Interviewer: The target is a putative acyl carrier protein from Novosphingobium: MIPNPSPETIDSVIGIVALFTGPRRIDLRASLRDDLGLDDIDRMAIGVELSEAFGSDVRDKEIEDWDTIEDIARTVEAMNRSKAA

The starting antibody Fv, with heavy (HC) and light (LC) chains each numbered sequentially, is: VH: QVQLVQSGAEVKKPGASVKVSCKASGYTFTNYYMHWVRQAPGQGLEWMGTILPVVGLANYAQKFQGRVSMTRDTSTSTVYMELSSLRYEDTAVYYCAREDRRYDREEGGYLNSGLAYWGQGTLVTVSS VL: QSVLTQPASVSGSPGQSITISCTGTSSNIGRFDFVSWYQQHPGKAPKLMIYEVSKRPSGVSSRFSGSKSGNTASLTISGLQAEDEADYYCFSYVGGSNYVFGGGTKLTVL

The two are predicted to dock like this:
């Protein structure tokens, strides 16, 4: 079970997501598709940016499971732990 | 606290390039957009571009497209702005400015809080 | 010439209220709620006064307020004081990951 993401991880994710939404209010529980307007291609592109930023590939399965900013942040938190180990 | 410290003044000839640095401290460098803004003597503020350090992606004002490059070094928490093919009208003070982000307790969610933190400015003079 | 139009100068007397306008188009000011305002005293870096149209950062006096109607954003300064004499700039997202400053307004307190 991945613990709740840190504020720093949330900030990083919001910065990356804003590359695709432009500057706007972002609620952590907002739906990527329905509220933020991010389709499957956008989510895959976010996965590419995260993979580059953290030096580890984000699995397609994880990307497919993302529904909210918090889901992305949990993926990033898990990547950070694997890198530190 | 948040601090942005820029490199010193430069004097350049027309046709040369200049690279201005902005060293950040007091926050998680990679998480926040860094903007570059210039101001010619007696003139207004002019936005040049922005970079997100975590991914190193930059976006430039059309006016500077092809002449400006914004990069970063995450190991030193430093962003760079390089302007090439300098002209007399590029004489200006160049600022780095960090975008802030705040949680809105009343409406919920995170807001882009504008350019809350500014470097001290770097004078670039283009002169024969 | 900026896409965002501000008056070149405005003036007011101590204690009065004044409003500085920033007029764009339906493609920028009219579309996005990402407008901020900056105060600049001579020889100093700009200071953020208002963000996201109407929000005030901690430490900025409540005499400063912001609003937007249609394609025009406005900065209102109530209870004018001598130290409010400065240049004021609006700043907005204009789409395509691009931003623009207004041309600036010199406020004189008489």
């Amino acid at each position: 079970m991945i613990p709740n993401p840190s504020p720093e991880t949330i900030d990083s994710v919001i910065g990356i997501v804003a590359l695709f939404t432009g500057p706007r209010r972002i609620d952590l529980r907002a739906s990527l598709r329905d509220d933020l307007g991010l389709d499957d291609i956008d989510r895959m592109a976010i996965g590419v940016e995260l993979s580059e930023a953290f030096g580890s590939d984000v699995r397609d399965k994880e990307i497919e499971d993302w529904d909210t900013i918090e889901d992305i942040a949990r993926t990033v938190e898990a990547m950070n732990r694997s890198k530190a180990a | 606290q948040v601090q942005l410290v820029q490199s010193g003044a430069e004097v350049k000839k027309p046709g040369a390039s200049v690279k201005v640095s902005c060293k950040a401290s007091g926050y998680t460098f990679t998480n926040y957009y860094m903007h570059w803004v210039r101001q010619a003597p007696g003139q207004g503020l002019e936005w040049m571009g922005t970079i997100l350090p975590v991914v190193g992606l930059a976006n430039y004002a059309q006016k500077f497209q092809g002449r400006v490059s914004m990069t970063r070094d995450t190991s030193t928490s430093t962003v760079y702005m390089e302007l090439s093919s300098l002209r007399y009208e590029d004489t200006a003070v160049y600022y780095c400015a960090r975008e802030d982000r705040r949680y809105d307790r009343e409406e919920g969610g995170y807001l882009n809080s504008g350019l809350a933190y500014w470097g001290q400015g770097t004078l670039v003079t283009v002169s024969s | 010439q900026s896409v965002l139009t501000q008056p070149a100068s405005v003036s007011g007397s101590p204690g009065q209220s004044i409003t500085i306008s920033c007029t764009g188009t339906s493609s920028n000011i009219g579309r996005f709620d990402f407008v901020s305002w900056y105060q600049q005293h001579p020889g100093k870096a700009p200071k953020l006064m208002i963000y996201e149209v109407s929000k005030r950062p901690s430490g900025v006096s409540s005499r400063f307020s912001g609003s937007k109607s249609g394609n025009t954003a406005s900065l209102t300064i109530s209870g004018l004081q001598a130290e409010d004499e400065a240049d004021y700039y609006c700043f907005s997202y204009v789409g395509g990951s691009n931003y623009v400053f207004g041309g600036g307004t010199k406020l004189t307190v008489l």

How does it sit?

Designer: The structures are models, and every binding verdict is a prediction drawn from them. HC CDR1 and CDR2 lie along the target's helix from E8 to L19. HC CDR3 reaches target D11 and the loop around R25, while the LC meets P23 and R25.

Interviewer: The first trial pairs HC V54Q and HC R101N. The valine rests on target I16; the arginine bonds with D11 and touches I14. Good idea or bad?

Designer: Bad idea; predicted binding drops. No reliable pose emerges. Losing a greasy contact or a salt bridge could each explain it.

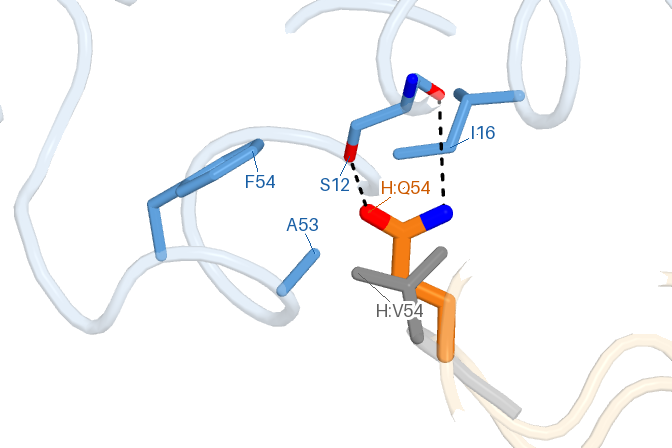
HC V54Q near target S12, I16, A53 and F54, with the old side chain gray, the new orange and the target blue. These views use one predicted model apiece and draw its polar contacts as dashes; the text follows the consensus of the predictions, so the two can differ.

Interviewer: HC G109 grazes target R25 through D27, and LC Y93 lies against P23. What would you anticipate from HC G109I with LC Y93W?

Designer: A predicted decline. The placement becomes uncertain. Both add bulk beside the target's loop, so either may crowd it.

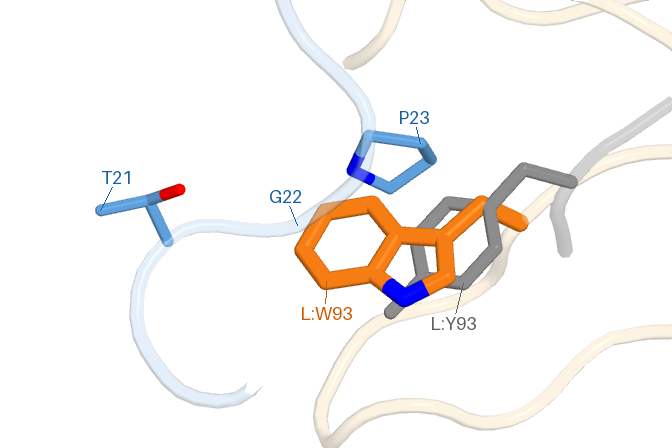
LC Y93W near target T21, G22 and P23.

Interviewer: Does LC Y93K alone, replacing that ring on target P23, gain or lose affinity?

Designer: It loses heavily in the prediction, with no dependable pose. Proline stacks well on aromatic rings, and lysine probably makes a poor substitute.

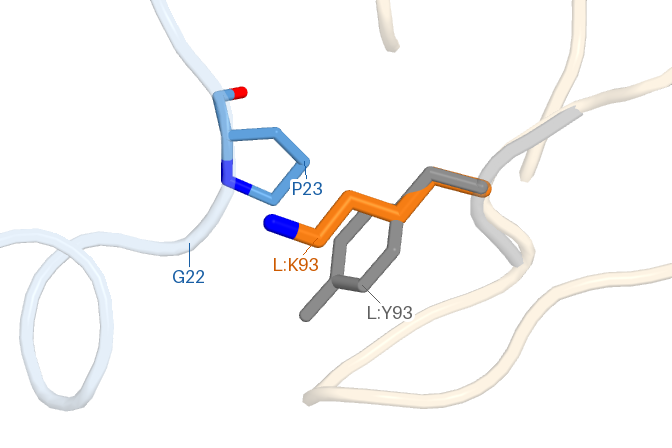
LC Y93K near target G22 and P23, overlaid on the earlier pose.

Interviewer: HC D104 forms a salt bridge with target R25, and HC G109 skims the same loop. Is HC D104K with HC G109I a good idea?

Designer: No, modelled binding plunges, and the pose is unresolved. Lysine could repel the arginine, though the isoleucine may share the blame.

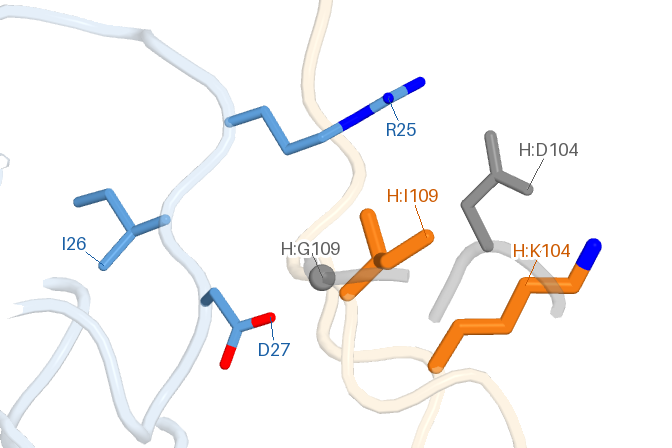
HC G109I and D104K near target R25, I26 and D27.

Interviewer: HC Y110 nestles against target I10, I14 and L28, and its backbone hydrogen-bonds to I26. What do you expect from HC Y110G?

Designer: A steep predicted decline. The model finds no convincing arrangement. Glycine presumably leaves that hydrophobic patch uncovered and loosens CDR3.

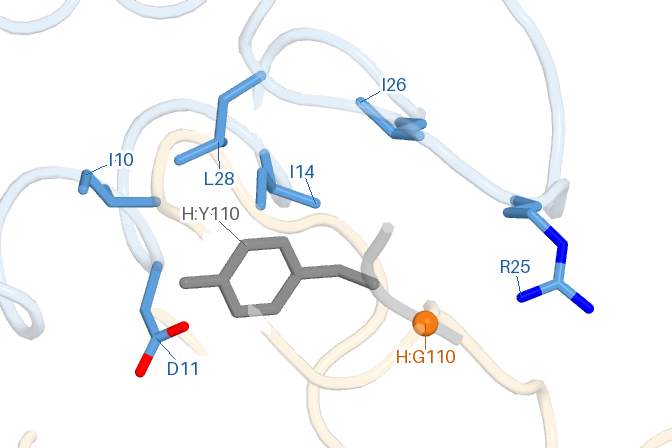
HC Y110G near target I10, I14, I26 and L28, overlaid on the earlier pose.

Interviewer: Does HC Y110L, on that same patch, gain or lose?

Designer: It loses predicted affinity. Leucine only brushes target R24 through I26. HC Y103 picks up target L28, but HC D104, E107 and L111 lose contacts with R25. Hydrophobicity alone seems insufficient.

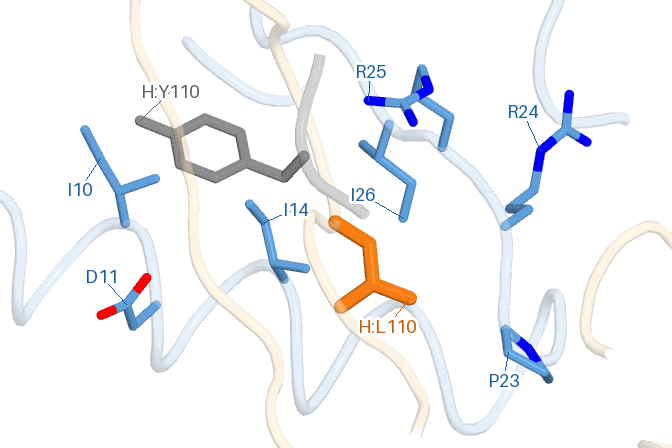
HC Y110L near target I10, I14 and P23 through I26.

Interviewer: And swapping that tyrosine by HC Y110I: good idea or bad?

Designer: Bad; computed binding falls. Isoleucine also just skims the loop. HC Y103 reaches target I10 and L28, but a hydrogen bond to D11 and two contacts with R25 go. Tyrosine's long, flat ring apparently fits better.

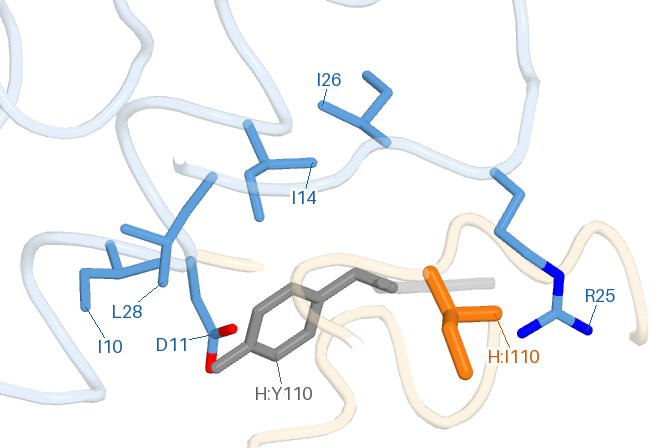
HC Y110I near target I10, I14, I26 and L28.

Interviewer: HC L57 lightly touches target L19 and E49, and HC L111 leans on R25. What would HC L57W plus HC L111E do?

Designer: I'd expect a large decline. No trustworthy pose results. Tryptophan may be too big, or glutamate may dislike its acidic HC neighbours; this trial can't distinguish them.

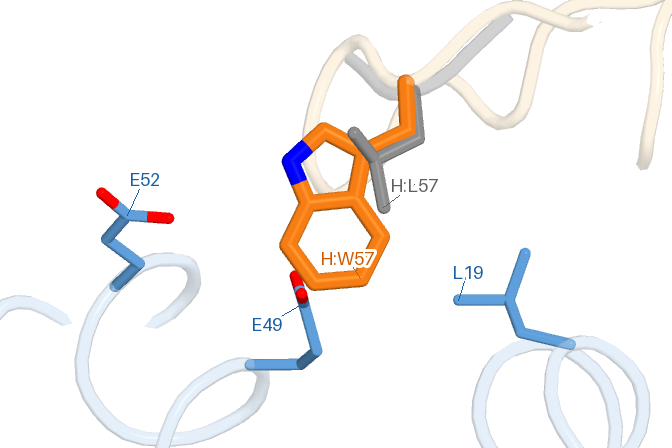
HC L57W near target L19, E49 and E52, overlaid on the earlier pose.

Interviewer: LC F34 sits against target P23. Does LC F34V gain or lose affinity?

Designer: It gains predicted affinity and becomes the best design so far. Valine still touches P23, so the contacts don't explain the gain. Perhaps the loop settles more easily beside something smaller.

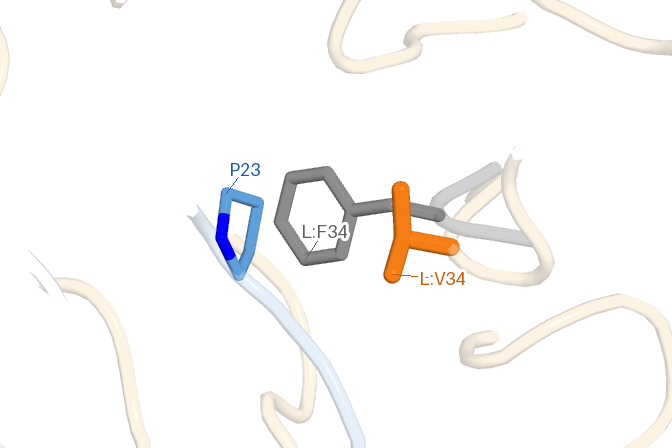
LC F34V near target P23.

Interviewer: With LC V34 carried forward, is HC L111S, replacing the leucine on target R25, a good idea?

Designer: No, predicted binding drops sharply. Serine makes no lasting contact, HC D104 loses its salt bridge to R25, and HC V55 leaves target E49. Leucine may help position the arginine here.

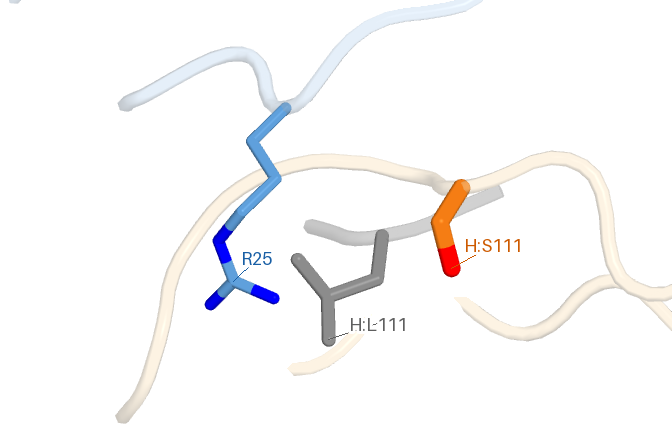
HC L111S near target R25.

Interviewer: HC V55 touches target I16 and E49, and HC G108's backbone bonds to R25. Your forecast for HC V55F with HC G108S?

Designer: A large computed decline, without a settled pose. The ring might crowd the helices, or serine might disfavor a turn that glycine allows.

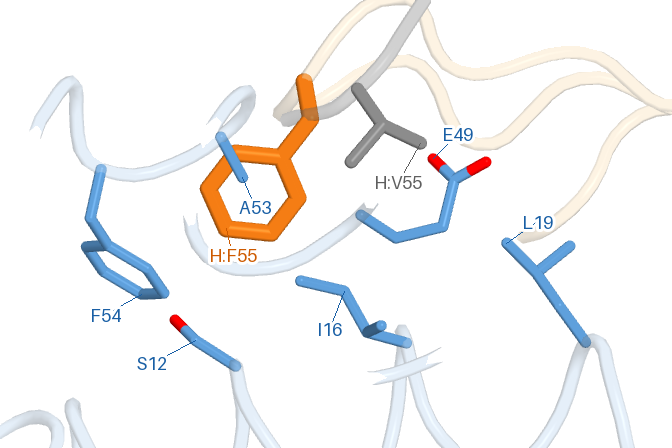
HC V55F near target I16, L19, E49 and A53.

Interviewer: Now HC V54L with HC L111S, where valine touches target I16 and leucine R25. Gain or loss?

Designer: A predicted gain, making this the best design so far, so both substitutions stay. HC L54 spans target S12, I16, A53 and F54. HC S111 hardly touches R25, and the same two neighbouring contacts disappear as before. Since serine alone hurts, the credit likely belongs to leucine reaching into a largely hydrophobic patch between helices.

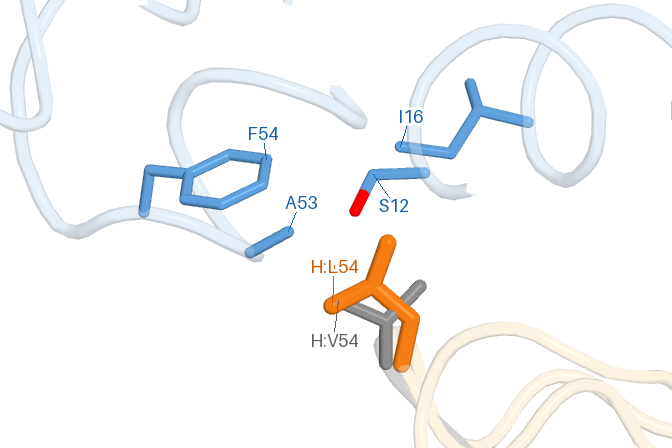
HC V54L near target S12, I16, A53 and F54.

Interviewer: HC T28 now hydrogen-bonds to target E8, and HC E107 forms a salt bridge with R25. Are HC T28I and HC E107M together a good idea?

Designer: No; expected binding falls a long way. Both still touch their partners but lose the polar bonds. The HC R101 bridge to target D11 and HC G108 bond to R25 also vanish. Greasy contact seems a poor trade at these charged residues, though neither substitution is isolated.

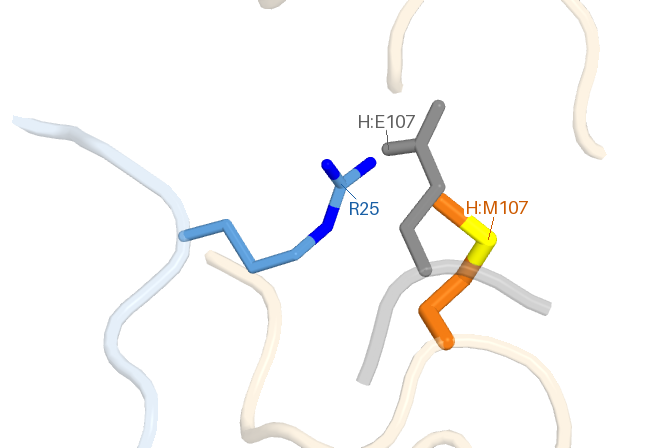
HC E107M near target R25.

Interviewer: HC V55 rests on target I16, and HC R101 pairs with D11 and touches I14. What about HC V55N with HC R101Y?

Designer: A severe predicted decline, with no clear pose. Asparagine is polar beside a hydrophobic residue, and tyrosine can't form the salt bridge; either could matter.

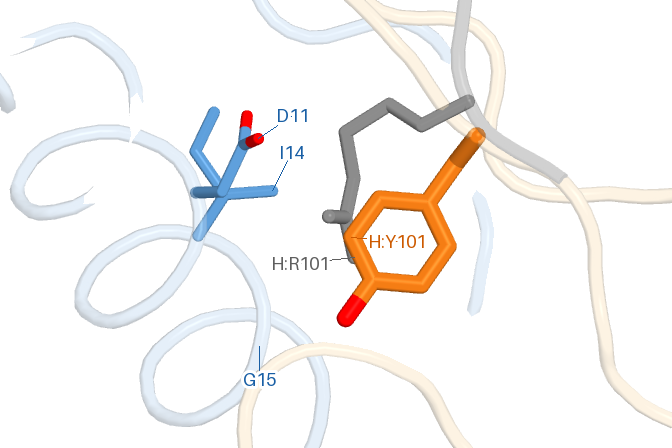
HC R101Y near target D11, I14 and G15.

Interviewer: HC L54 covers the patch around target I16, and HC G109 grazes R25 through D27. Does HC L54N with HC G109E gain or lose?

Designer: It loses much of its predicted affinity, and its placement is unreliable. Asparagine may suit the patch poorly, while glutamate could crowd the loop or repel target D27.

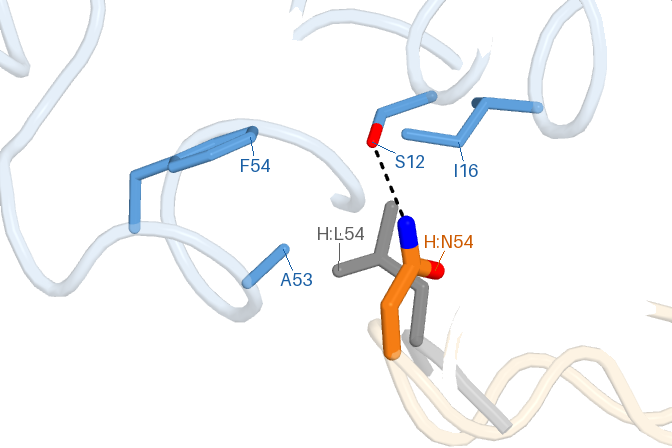
HC L54N near target S12, I16, A53 and F54.

Interviewer: LC Y93 now contacts target G22 and P23. LC Y93F: good idea or bad?

Designer: Bad; modelled binding drops steeply. Phenylalanine keeps P23 but loses G22, and LC V34 slips off P23. The hydroxyl may position the ring, although no hydrogen bond from it to the target appears.

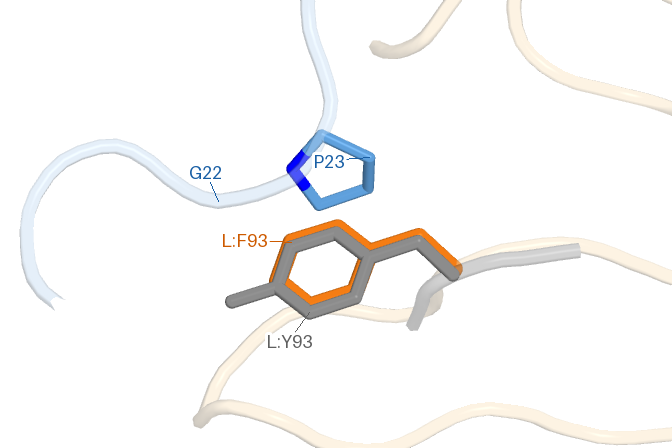
LC Y93F near target G22 and P23.

Interviewer: HC S113 has no consistent target contact. What would you anticipate from HC S113A?

Designer: A predicted decline. Alanine makes none either, yet HC R101's bridge to target D11 and HC G108's bond to R25 are lost. Serine may support CDR3's shape from within.

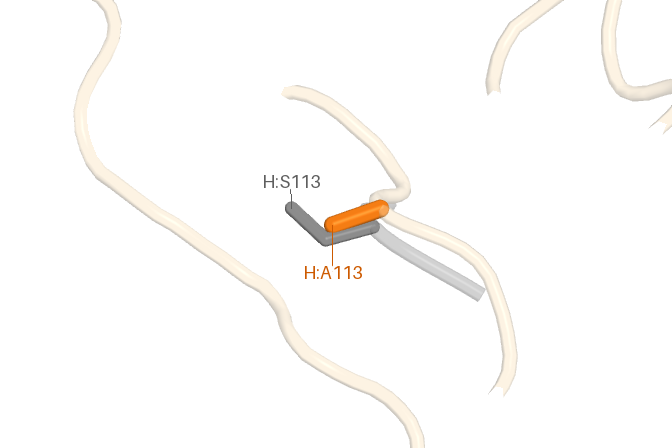
HC S113A, with no target residue close enough to draw.

Interviewer: Does HC L54H, replacing the leucine against target S12, I16, A53 and F54, gain or lose?

Designer: It loses greatly in the prediction, and no credible pose remains. A rigid, polar ring probably suits this patch worse than leucine does.

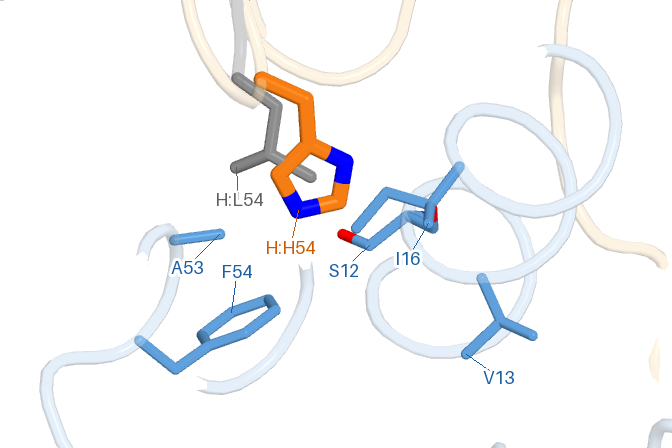
HC L54H near target S12, V13, I16, A53 and F54, overlaid on the earlier pose.

Interviewer: Which design comes out best overall?

Designer: The one carrying LC F34V, HC V54L and HC L111S. It is predicted to bind far better than the start, with moderate confidence in its interface. Its sequence is: VH: QVQLVQSGAEVKKPGASVKVSCKASGYTFTNYYMHWVRQAPGQGLEWMGTILPLVGLANYAQKFQGRVSMTRDTSTSTVYMELSSLRYEDTAVYYCAREDRRYDREEGGYSNSGLAYWGQGTLVTVSS VL: QSVLTQPASVSGSPGQSITISCTGTSSNIGRFDVVSWYQQHPGKAPKLMIYEVSKRPSGVSSRFSGSKSGNTASLTISGLQAEDEADYYCFSYVGGSNYVFGGGTKLTVL

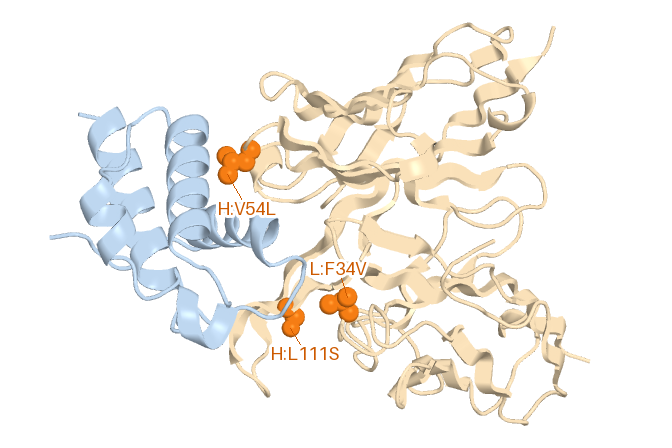
The final complex, target pale blue and binder pale orange, with changed side chains as orange spheres.

Interviewer: What does this target want from a binder?

Designer: The predictions favor two hydrophobic anchors: leucine at HC 54 against target I16, A53 and F54, and tyrosine at HC 110 over I10, I14 and L28. Around target P23, they prefer tyrosine at LC 93 and the smaller valine at LC 34. They also appear to favor HC R101 facing target D11 and HC E107 facing R25, though that evidence comes from paired substitutions.

They argue against polar residues at HC 54, shrinking HC Y110, and introducing HC S111 without HC L54. It also looks safer to keep HC S113 and, more tentatively, the glycines at HC 108 and 109, which may shape CDR3.